# Nanobody substitutions against TusB

The target is sulfurtransferase complex subunit TusB from Endozoicomonadaceae.

Target sequence: MAILHLINKPGEPINLCQRTLTSGDGILLLEDGIYLLNSNTSLLSTLTENHSIYFLDNDHRARGTLVHVKNIIAVDYAQFVDLTICYDHVISWF

Starting nanobody, numbered sequentially along the chain: DVQLVESGGGLVQPGGSLRLSCAASESIFRSKLMAWYRQGPGEQRELVAVISKRGSALYADSVKGRFTISRDNAKNMVYLLMSNLRPEDTAVYYCNRPYLDPWGQGTQVTVSS

In silico complex, binder last:
């Protein structure tokens, strides 16, 4: 069973999410969660070793963030919707 | 029984093309997502491309515009068409469900003049 975890803000949500991650789970950053690309680079780099990490490109461009994390994937809104269908469950950490 | 067999690797000159194939057992191919990864010498395995069961594809920035992932659900096959290859694309390439054991042996791609 694979879960897609949605993170929409910095701070505790990513830390709480991290405690529940299992093999095959993905993480998608959206809205203010995009700031994690800059504030939590080390954590995200570690997570990419065993989890797919995606970010919503529109939210990234709107905030002018930089992507320094390797192996992370930009998605548009249509691809985001397709990902929510492709995982068995979606959990929002809002 | 869980099996993954990658093939199609080889030695190619910069600017060249290769098409990788992945045969997956039906139990693996039931996954809604299939992906290609690569691992260079002394490096961590990195995600290259992901494809959904419906054919929607996602790519790492390093390969966008040069690589195309596809799948044939009737044959339980996933493909990676690599074009405009660069020396930095040299790696062992693996296909799998996203980050799940077991892994196949992979197929070596070497880009060198």
């Amino acid at each position: 069973m694979a879960i897609l975890h949605l993170i929409n803000k910095p701070g505790e949500p990513i830390n709480l999410c991290q405690r529940t991650l299992t093999s095959g789970d993905g993480i998608l950053l959206l809205e203010d969660g995009i700031y994690l690309l800059n504030s939590n680079t080390s954590l995200l780099s570690t997570l990419t070793e065993n989890h797919s990490i995606y970010f919503l490109d529109n939210d990234h461009r709107a905030r002018g963030t930089l992507v320094h994390v390797k192996n992370i994937i930009a998605v548009d809104y249509a691809q985001f919707v397709d990902l929510t269908i492709c995982y068995d469950h979606v959990i929002s950490w809002f | 029984d869980v099996q993954l067999v990658e093939s199609g690797g080889g030695l190619v000159q910069p600017g060249g093309s290769l098409r990788l194939s992945c045969a997956a057992s039906e139990s693996i191919f039931r996954s809604k997502l299939m992906a290609w990864y690569r691992q260079g010498p002394g490096e961590q395995r990195e995600l290259v491309a992901v494809i959904s069961k419906r054919g929607s594809a996602l790519y790492a920035d390093s390969v966008k515009g040069r690589f195309t992932i596809s799948r044939d659900n009737a044959k339980n096959m996933v493909y990676l068409l690599m074009s405009n290859l660069r020396p930095e694309d040299t790696a062992v390439y693996y296909c799998n469900r996203p980050y799940l054991d077991p892994w196949g042996q992979g197929t070596q791609v070497t880009v060198s003049s």

All structures and binding outcomes here are computational predictions, and none comes from an assay.

## Round 1: Lys32Pro

In CDR1 of the binder, Lys32 hydrogen-bonds to the backbone of target Ile85 and rests against Cys86. Going by predicted binding, is Lys32Pro one to keep or toss?

Result: Toss; predicted binding worsens. Proline still meets Cys86 but loses the hydrogen bond. Binder Ser52 and Ser56 gain some packing, while Leu100 leaves target Ser23 and Gly24. Proline's rigid ring may shift how the binder sits. The starting design remains the parent, the best design so far.

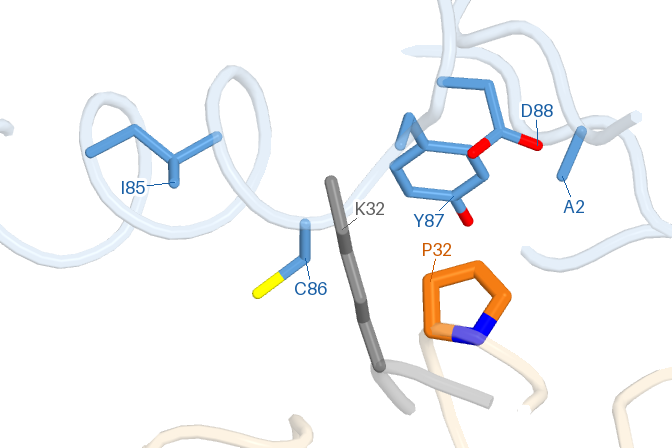
Lys32Pro near target Ile85 and Cys86, with the old side chain in gray, the new one in orange and target residues in blue. Each close-up shows one of several predicted models, with close polar atoms joined by dashes; the text follows the consensus of the predictions, so the two can differ.

## Round 2: Ser52Pro and Tyr99Phe

Binder Ser52, in CDR2, hydrogen-bonds to target Asp82. Tyr99, in CDR3, hydrogen-bonds to the backbone of target Thr48 and lies along Glu49, Asn50, His51 and Ser52. Is predicted binding preserved in the Ser52Pro, Tyr99Phe variant?

Result: Yes, essentially preserved, and the parent stays. Pro52 only grazes target Cys86, while Phe99 retains Glu49, Asn50 and His51. Both hydrogen bonds disappear, suggesting that neither is essential and that the ring does much of the work at 99.

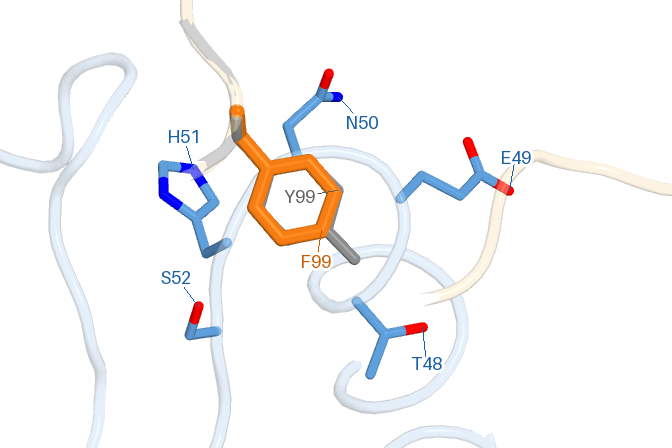
Tyr99Phe beside target residues Thr48 through Ser52.

## Round 3: Leu33Asp

Leu33, in CDR1, nestles against target Cys86 and Tyr87. Does Leu33Asp help or hurt predicted binding?

Result: It hurts badly and is dropped. The variant cannot be placed on the target with confidence. A likely reason is that burying a carboxylate against these largely nonpolar side chains strips away its water with little in return.

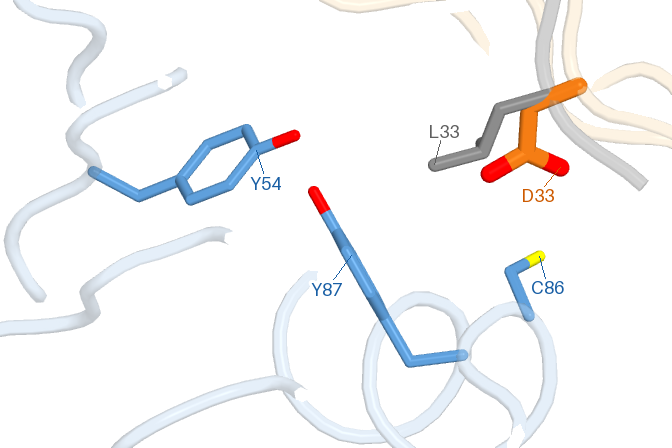
Leu33Asp laid onto the parent's pose, with target Tyr54, Cys86 and Tyr87.

## Round 4: Leu58Trp and Leu100His

Leu58, in CDR2, sits among target Tyr54, Ile73, Val75, Gln79 and Leu83. Leu100, in CDR3, covers target Ser23 and Gly24. Keep or toss Leu58Trp with Leu100His?

Result: Toss; modelled binding worsens. The binder adopts a different pose, with Trp58 against target Ile85 and His100 touching Ile73 and hydrogen-bonding to target Ser52. Tryptophan may be too bulky for leucine's site, though either substitution could drive the move.

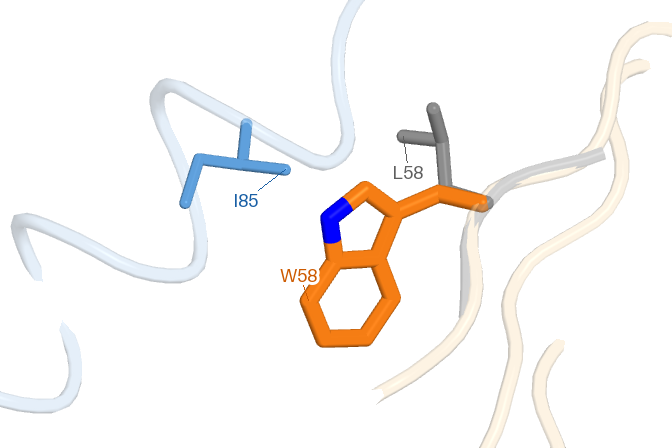
Leu58Trp near target Ile85, with the old binder laid onto the new pose.

## Round 5: Leu58Gly

This round removes the Leu58 side chain from the mostly hydrophobic patch around target Ile73, Val75 and Leu83. Is predicted binding preserved in the Leu58Gly variant?

Result: No, it is reduced, and the parent stays. No reliable pose emerges. Glycine offers nothing to cover the patch and loosens the backbone, so the binder probably loses an anchor.

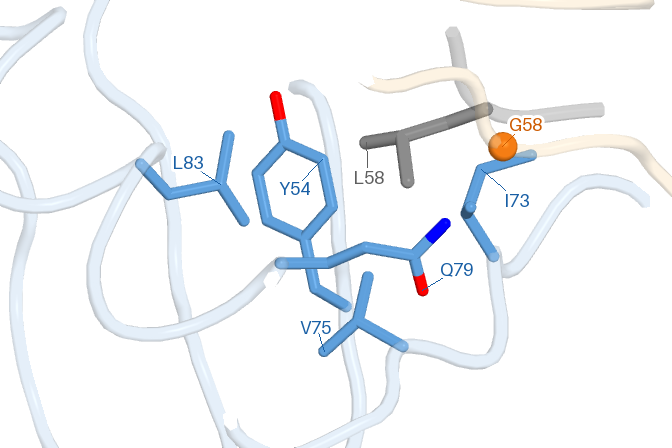
Leu58Gly with target Tyr54, Ile73, Val75, Gln79 and Leu83.

## Round 6: Ala57Ser and Tyr59Leu

In CDR2, the backbone of Ala57 hydrogen-bonds to target Gln79, and Tyr59 just brushes target Ile73. Do Ala57Ser and Tyr59Leu help or hurt?

Result: They hurt predicted binding and are discarded. The pose becomes uncertain. The old contacts do not explain this, since serine can form the same backbone bond and Tyr59 hardly reaches the target.

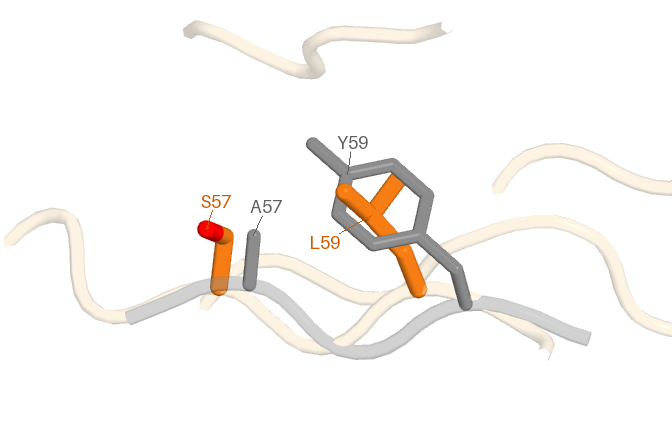
Ala57Ser and Tyr59Leu, with no target residue close enough to be drawn.

## Round 7: Leu100Ala

Binder Leu100 leans on the target loop at Ser23 and Gly24. Keep or toss Leu100Ala?

Result: Toss; computed binding worsens. Ala100 makes no lasting contact, although the backbone of neighboring Tyr99 gains a hydrogen bond to target Ser23. A methyl group seems too short to reach this loop.

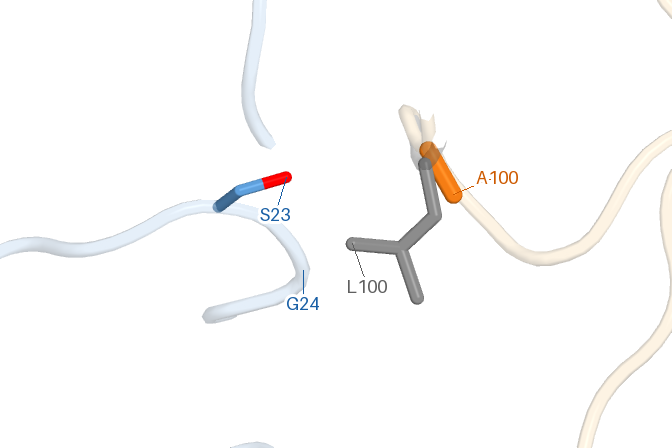
Leu100Ala opposite target Ser23 and Gly24.

## Round 8: Leu58Thr and Leu100Tyr

Both leucines change again, Leu58 at the target's hydrophobic patch and Leu100 at Ser23 and Gly24. Is predicted binding preserved in the Leu58Thr, Leu100Tyr variant?

Result: No, it is greatly reduced, and the parent stays. The binder has no convincing placement. Threonine is shorter and more polar than leucine and may cover the patch poorly, but its effect cannot be separated from tyrosine's.

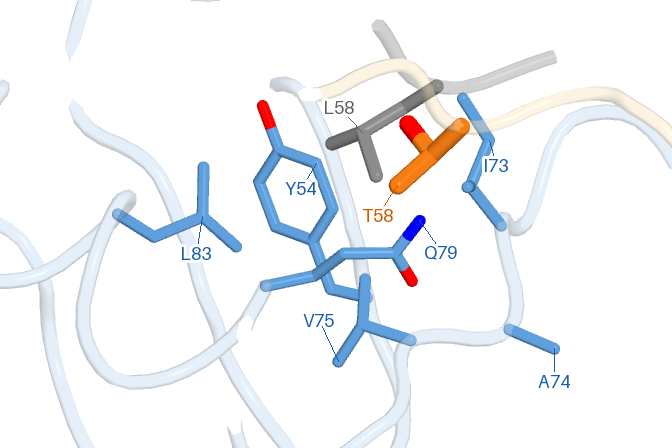
Leu58Thr with target Tyr54, Ile73, Ala74, Val75, Gln79 and Leu83.

## Round 9: Tyr59Phe

Binder Tyr59 makes only glancing contact with target Ile73. Does Tyr59Phe help or hurt?

Result: Neither; predicted binding is about the same, so the parent keeps its tyrosine. Phe59 skims Ile73 just as lightly, and the hydroxyl appears dispensable.

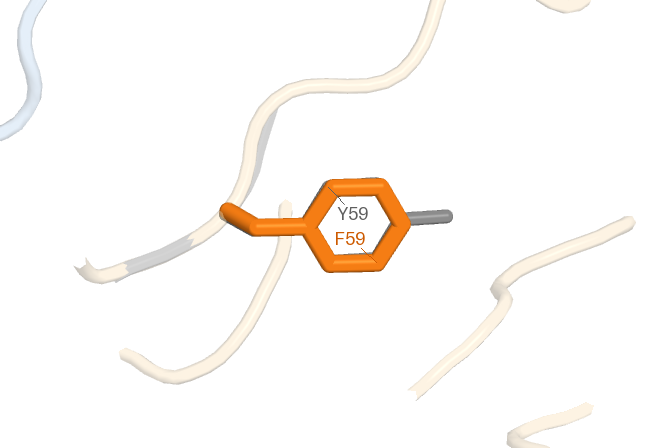
Tyr59Phe, with no target residue near enough to be drawn.

## Round 10: Tyr99Trp and Leu100Arg

In CDR3, Tyr99 lies along target Glu49 through Ser52 and hydrogen-bonds to the Thr48 backbone, while Leu100 meets Ser23 and Gly24. Keep or toss Tyr99Trp with Leu100Arg?

Result: Keep; predicted binding improves, and this variant becomes the parent. Trp99 covers the same stretch, losing the Thr48 bond but gaining one from its own backbone to target Ser23. Arg100 retains leucine's contacts. Salt bridges also appear from binder Glu46 to target Lys70 and from binder Arg54 to target Asp82. A broader ring and a long neighboring side chain may seat the binder better, but neither earns the credit alone.

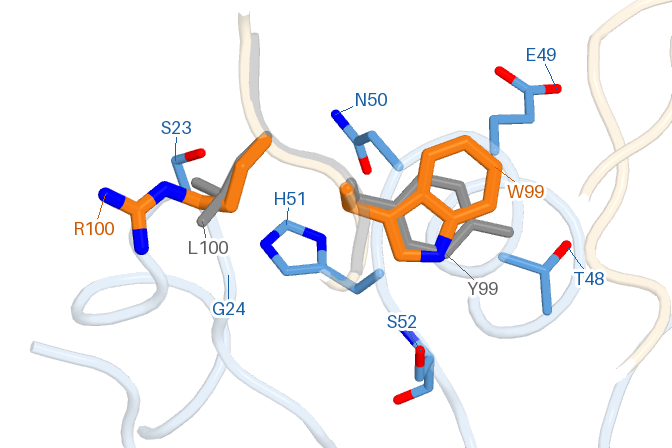
Tyr99Trp and Leu100Arg with target Ser23, Gly24 and Thr48 through Ser52.

## Round 11: Pro98Asp

Pro98, in CDR3, is at the fringe of contact with target Gly24 and Ser52. Is predicted binding preserved in the Pro98Asp variant?

Result: Preserved and improved, so Asp98 joins the parent. It settles against Gly24. Trp99 gives up its bond to target Ser23 and trades packing against target Ser52 for a hydrogen bond to it. Removing proline's constraint may let CDR3 fit more closely.

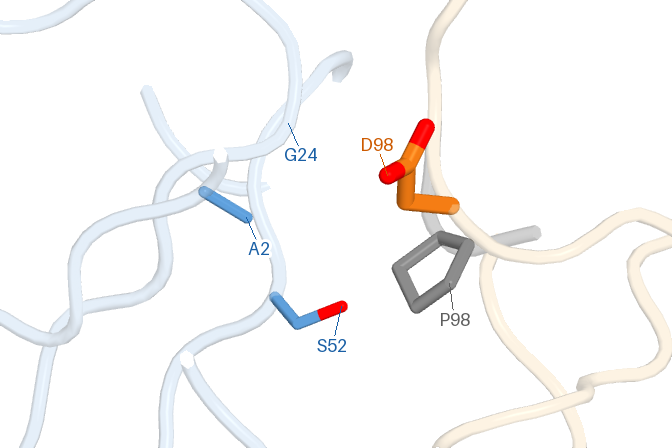
Pro98Asp with target Ala2, Gly24 and Ser52.

## Round 12: Ser56Arg and Asp101Glu

In the current parent, Ser56 of CDR2 only grazes target Gln79 and Asp82, and Asp101 of CDR3 has no persistent target contact. Do Ser56Arg and Asp101Glu help or hurt?

Result: They hurt predicted binding and are dropped. Arg56 lies against Asp82 without forming a salt bridge, Glu101 stays off the target, and binder Leu58 loses target Ile73. That lost packing may matter, but it cannot be traced to either substitution.

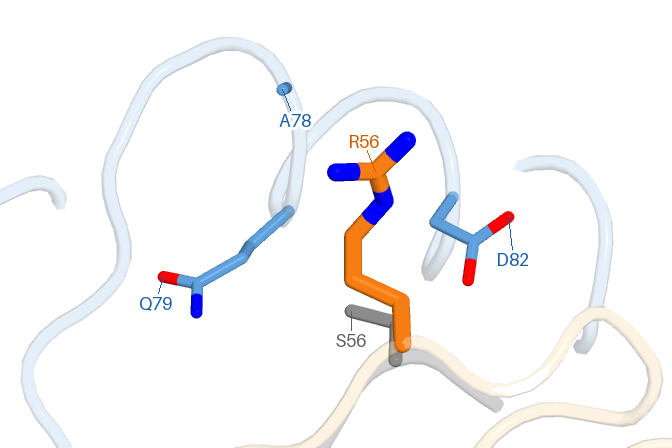
Ser56Arg beside target Ala78, Gln79 and Asp82.

## Round 13: Arg54Ser and Tyr59Trp

In CDR2, Arg54 forms a salt bridge with target Asp82, and Tyr59 skims target Ile73. Keep or toss Arg54Ser with Tyr59Trp?

Result: Toss; modelled binding worsens sharply. Ser54 hardly reaches Asp82, Trp59 still only skims Ile73, and binder Lys32 loses its bond to the target Ile85 backbone. The missing charge pair is a plausible cause, though the larger ring at 59 could also contribute.

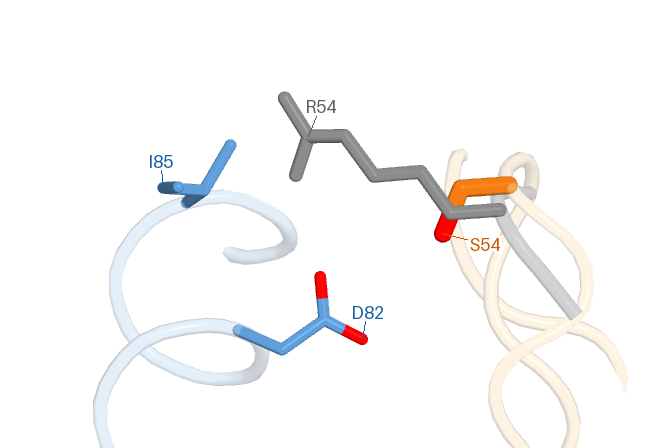
Arg54Ser with target Asp82 and Ile85.

## Round 14: Ser52Asn and Ser56Arg

Binder Ser52 hydrogen-bonds to target Asp82, while Ser56 lightly touches Asp82 and Gln79. Is predicted binding preserved in the Ser52Asn, Ser56Arg variant?

Result: No, it is much reduced, and the parent stays. Arg56 forms a salt bridge with Asp82, but Asn52 loses the hydrogen bond and meets target Cys86 instead. Framework Leu47 also parts from target Ser52. Round 2 tolerates losing that hydrogen bond, so asparagine's fit or a shift across the interface seems a likelier explanation.

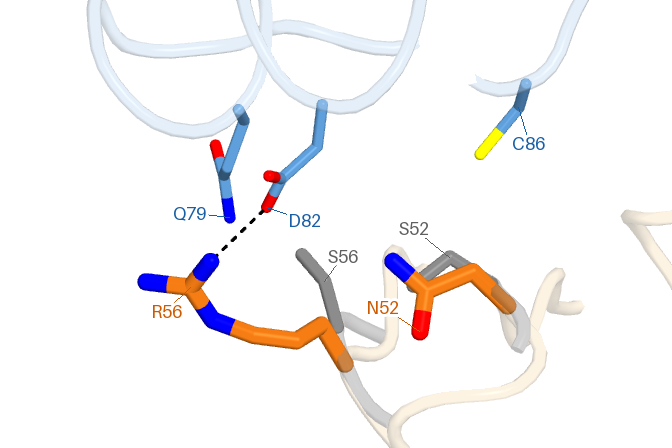
Ser52Asn and Ser56Arg with target Gln79, Asp82 and Cys86.

## Round 15: Leu58Tyr and Tyr59Trp

Leu58 occupies the patch formed by target Tyr54, Ile73, Val75, Gln79 and Leu83, with Tyr59 at its edge by Ile73. Do Leu58Tyr and Tyr59Trp help or hurt?

Result: They hurt predicted binding severely and are discarded. Tyr58 retains the patch except for target Tyr54 and adds a hydrogen bond to Asp82, while Trp59 remains marginal. These contacts do not account for so large a drop. A rigid ring at 58 may fit awkwardly, and Trp59, shared with round 13, is also suspect.

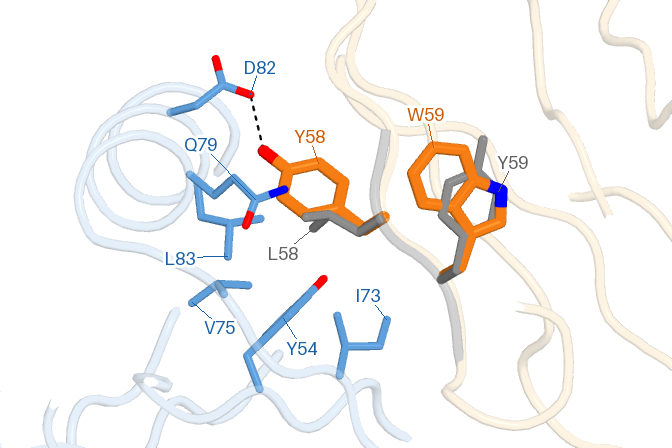
Leu58Tyr and Tyr59Trp with target Tyr54, Ile73, Val75, Gln79, Asp82 and Leu83.

## Round 16: Ser56Arg and Leu58Met

Ser56 brushes target Gln79 and Asp82, and Leu58 fills the adjoining hydrophobic patch. Keep or toss Ser56Arg with Leu58Met?

Result: Keep; predicted binding improves greatly. Arg56 stretches along target Ala78, Gln79 and Asp82 and forms a salt bridge with Asp82. Met58 holds the patch apart from target Tyr54. Binder Ser52 gains packing against Asp82, and Lys32 loses its Ile85 bond, which is apparently expendable. Arg56 also appears in two losing variants, so its value probably depends on its partners. Flexible methionine may let it settle, but neither substitution is tested alone.

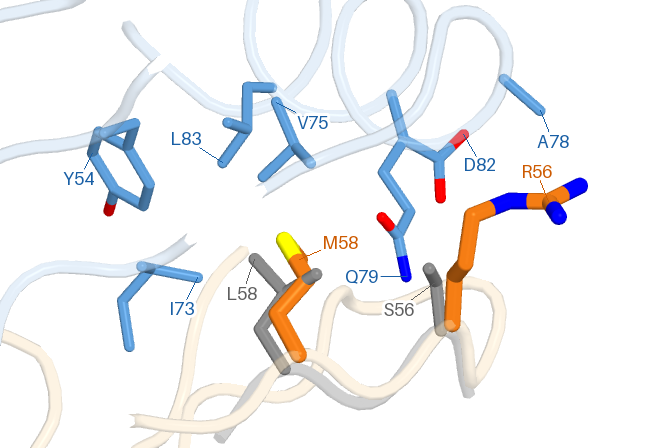
Leu58Met and Ser56Arg with target Tyr54, Ile73, Val75, Ala78, Gln79, Asp82 and Leu83.

## The final design

The best design comes from round 16 and carries Ser56Arg, Leu58Met, Pro98Asp, Tyr99Trp and Leu100Arg. It is predicted to bind far better than the start, with a confidently modelled interface.

Final sequence: DVQLVESGGGLVQPGGSLRLSCAASESIFRSKLMAWYRQGPGEQRELVAVISKRGRAMYADSVKGRFTISRDNAKNMVYLLMSNLRPEDTAVYYCNRDWRDPWGQGTQVTVSS

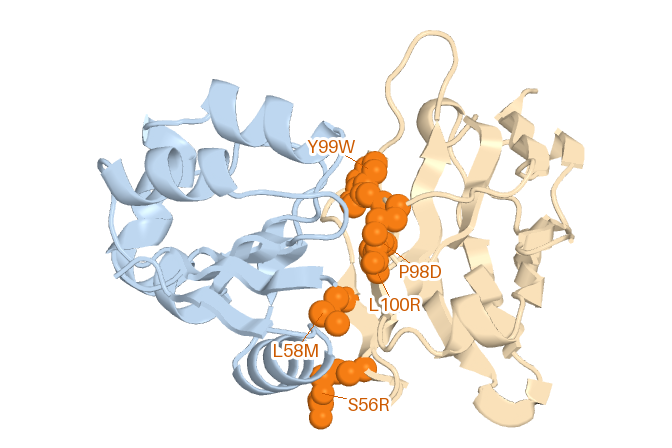
The whole final complex, with the target in pale blue, the binder in pale orange and side chains that differ from the start as orange spheres.

## What TusB wants from a binder

The predictions favor nonpolar cover at two sites: leucine at binder position 33 against target Cys86 and Tyr87, and methionine or leucine at 58 against target Ile73, Val75 and Leu83. Around target Asp82, they favor binder Ser52 and Arg54, joined by Arg56 when Met58 accompanies it. The backbone of binder Ala57 bonds to target Gln79, and framework Glu46 and Leu47 meet target Asn71 and Ile73, respectively.

In CDR3, they favor an aromatic ring at 99 along target Glu49 through His51, aspartate over proline at 98, and enough reach at 100 to meet target Ser23 and Gly24. Trp99 with Arg100 is the best pairing tried.

They disfavor proline at 32, aspartate at 33, glycine at 58 and alanine at 100. With less certainty, since these come only in pairs, they also argue against threonine or large rings at 58, leucine or tryptophan at 59, asparagine at 52 and removing the charge at 54.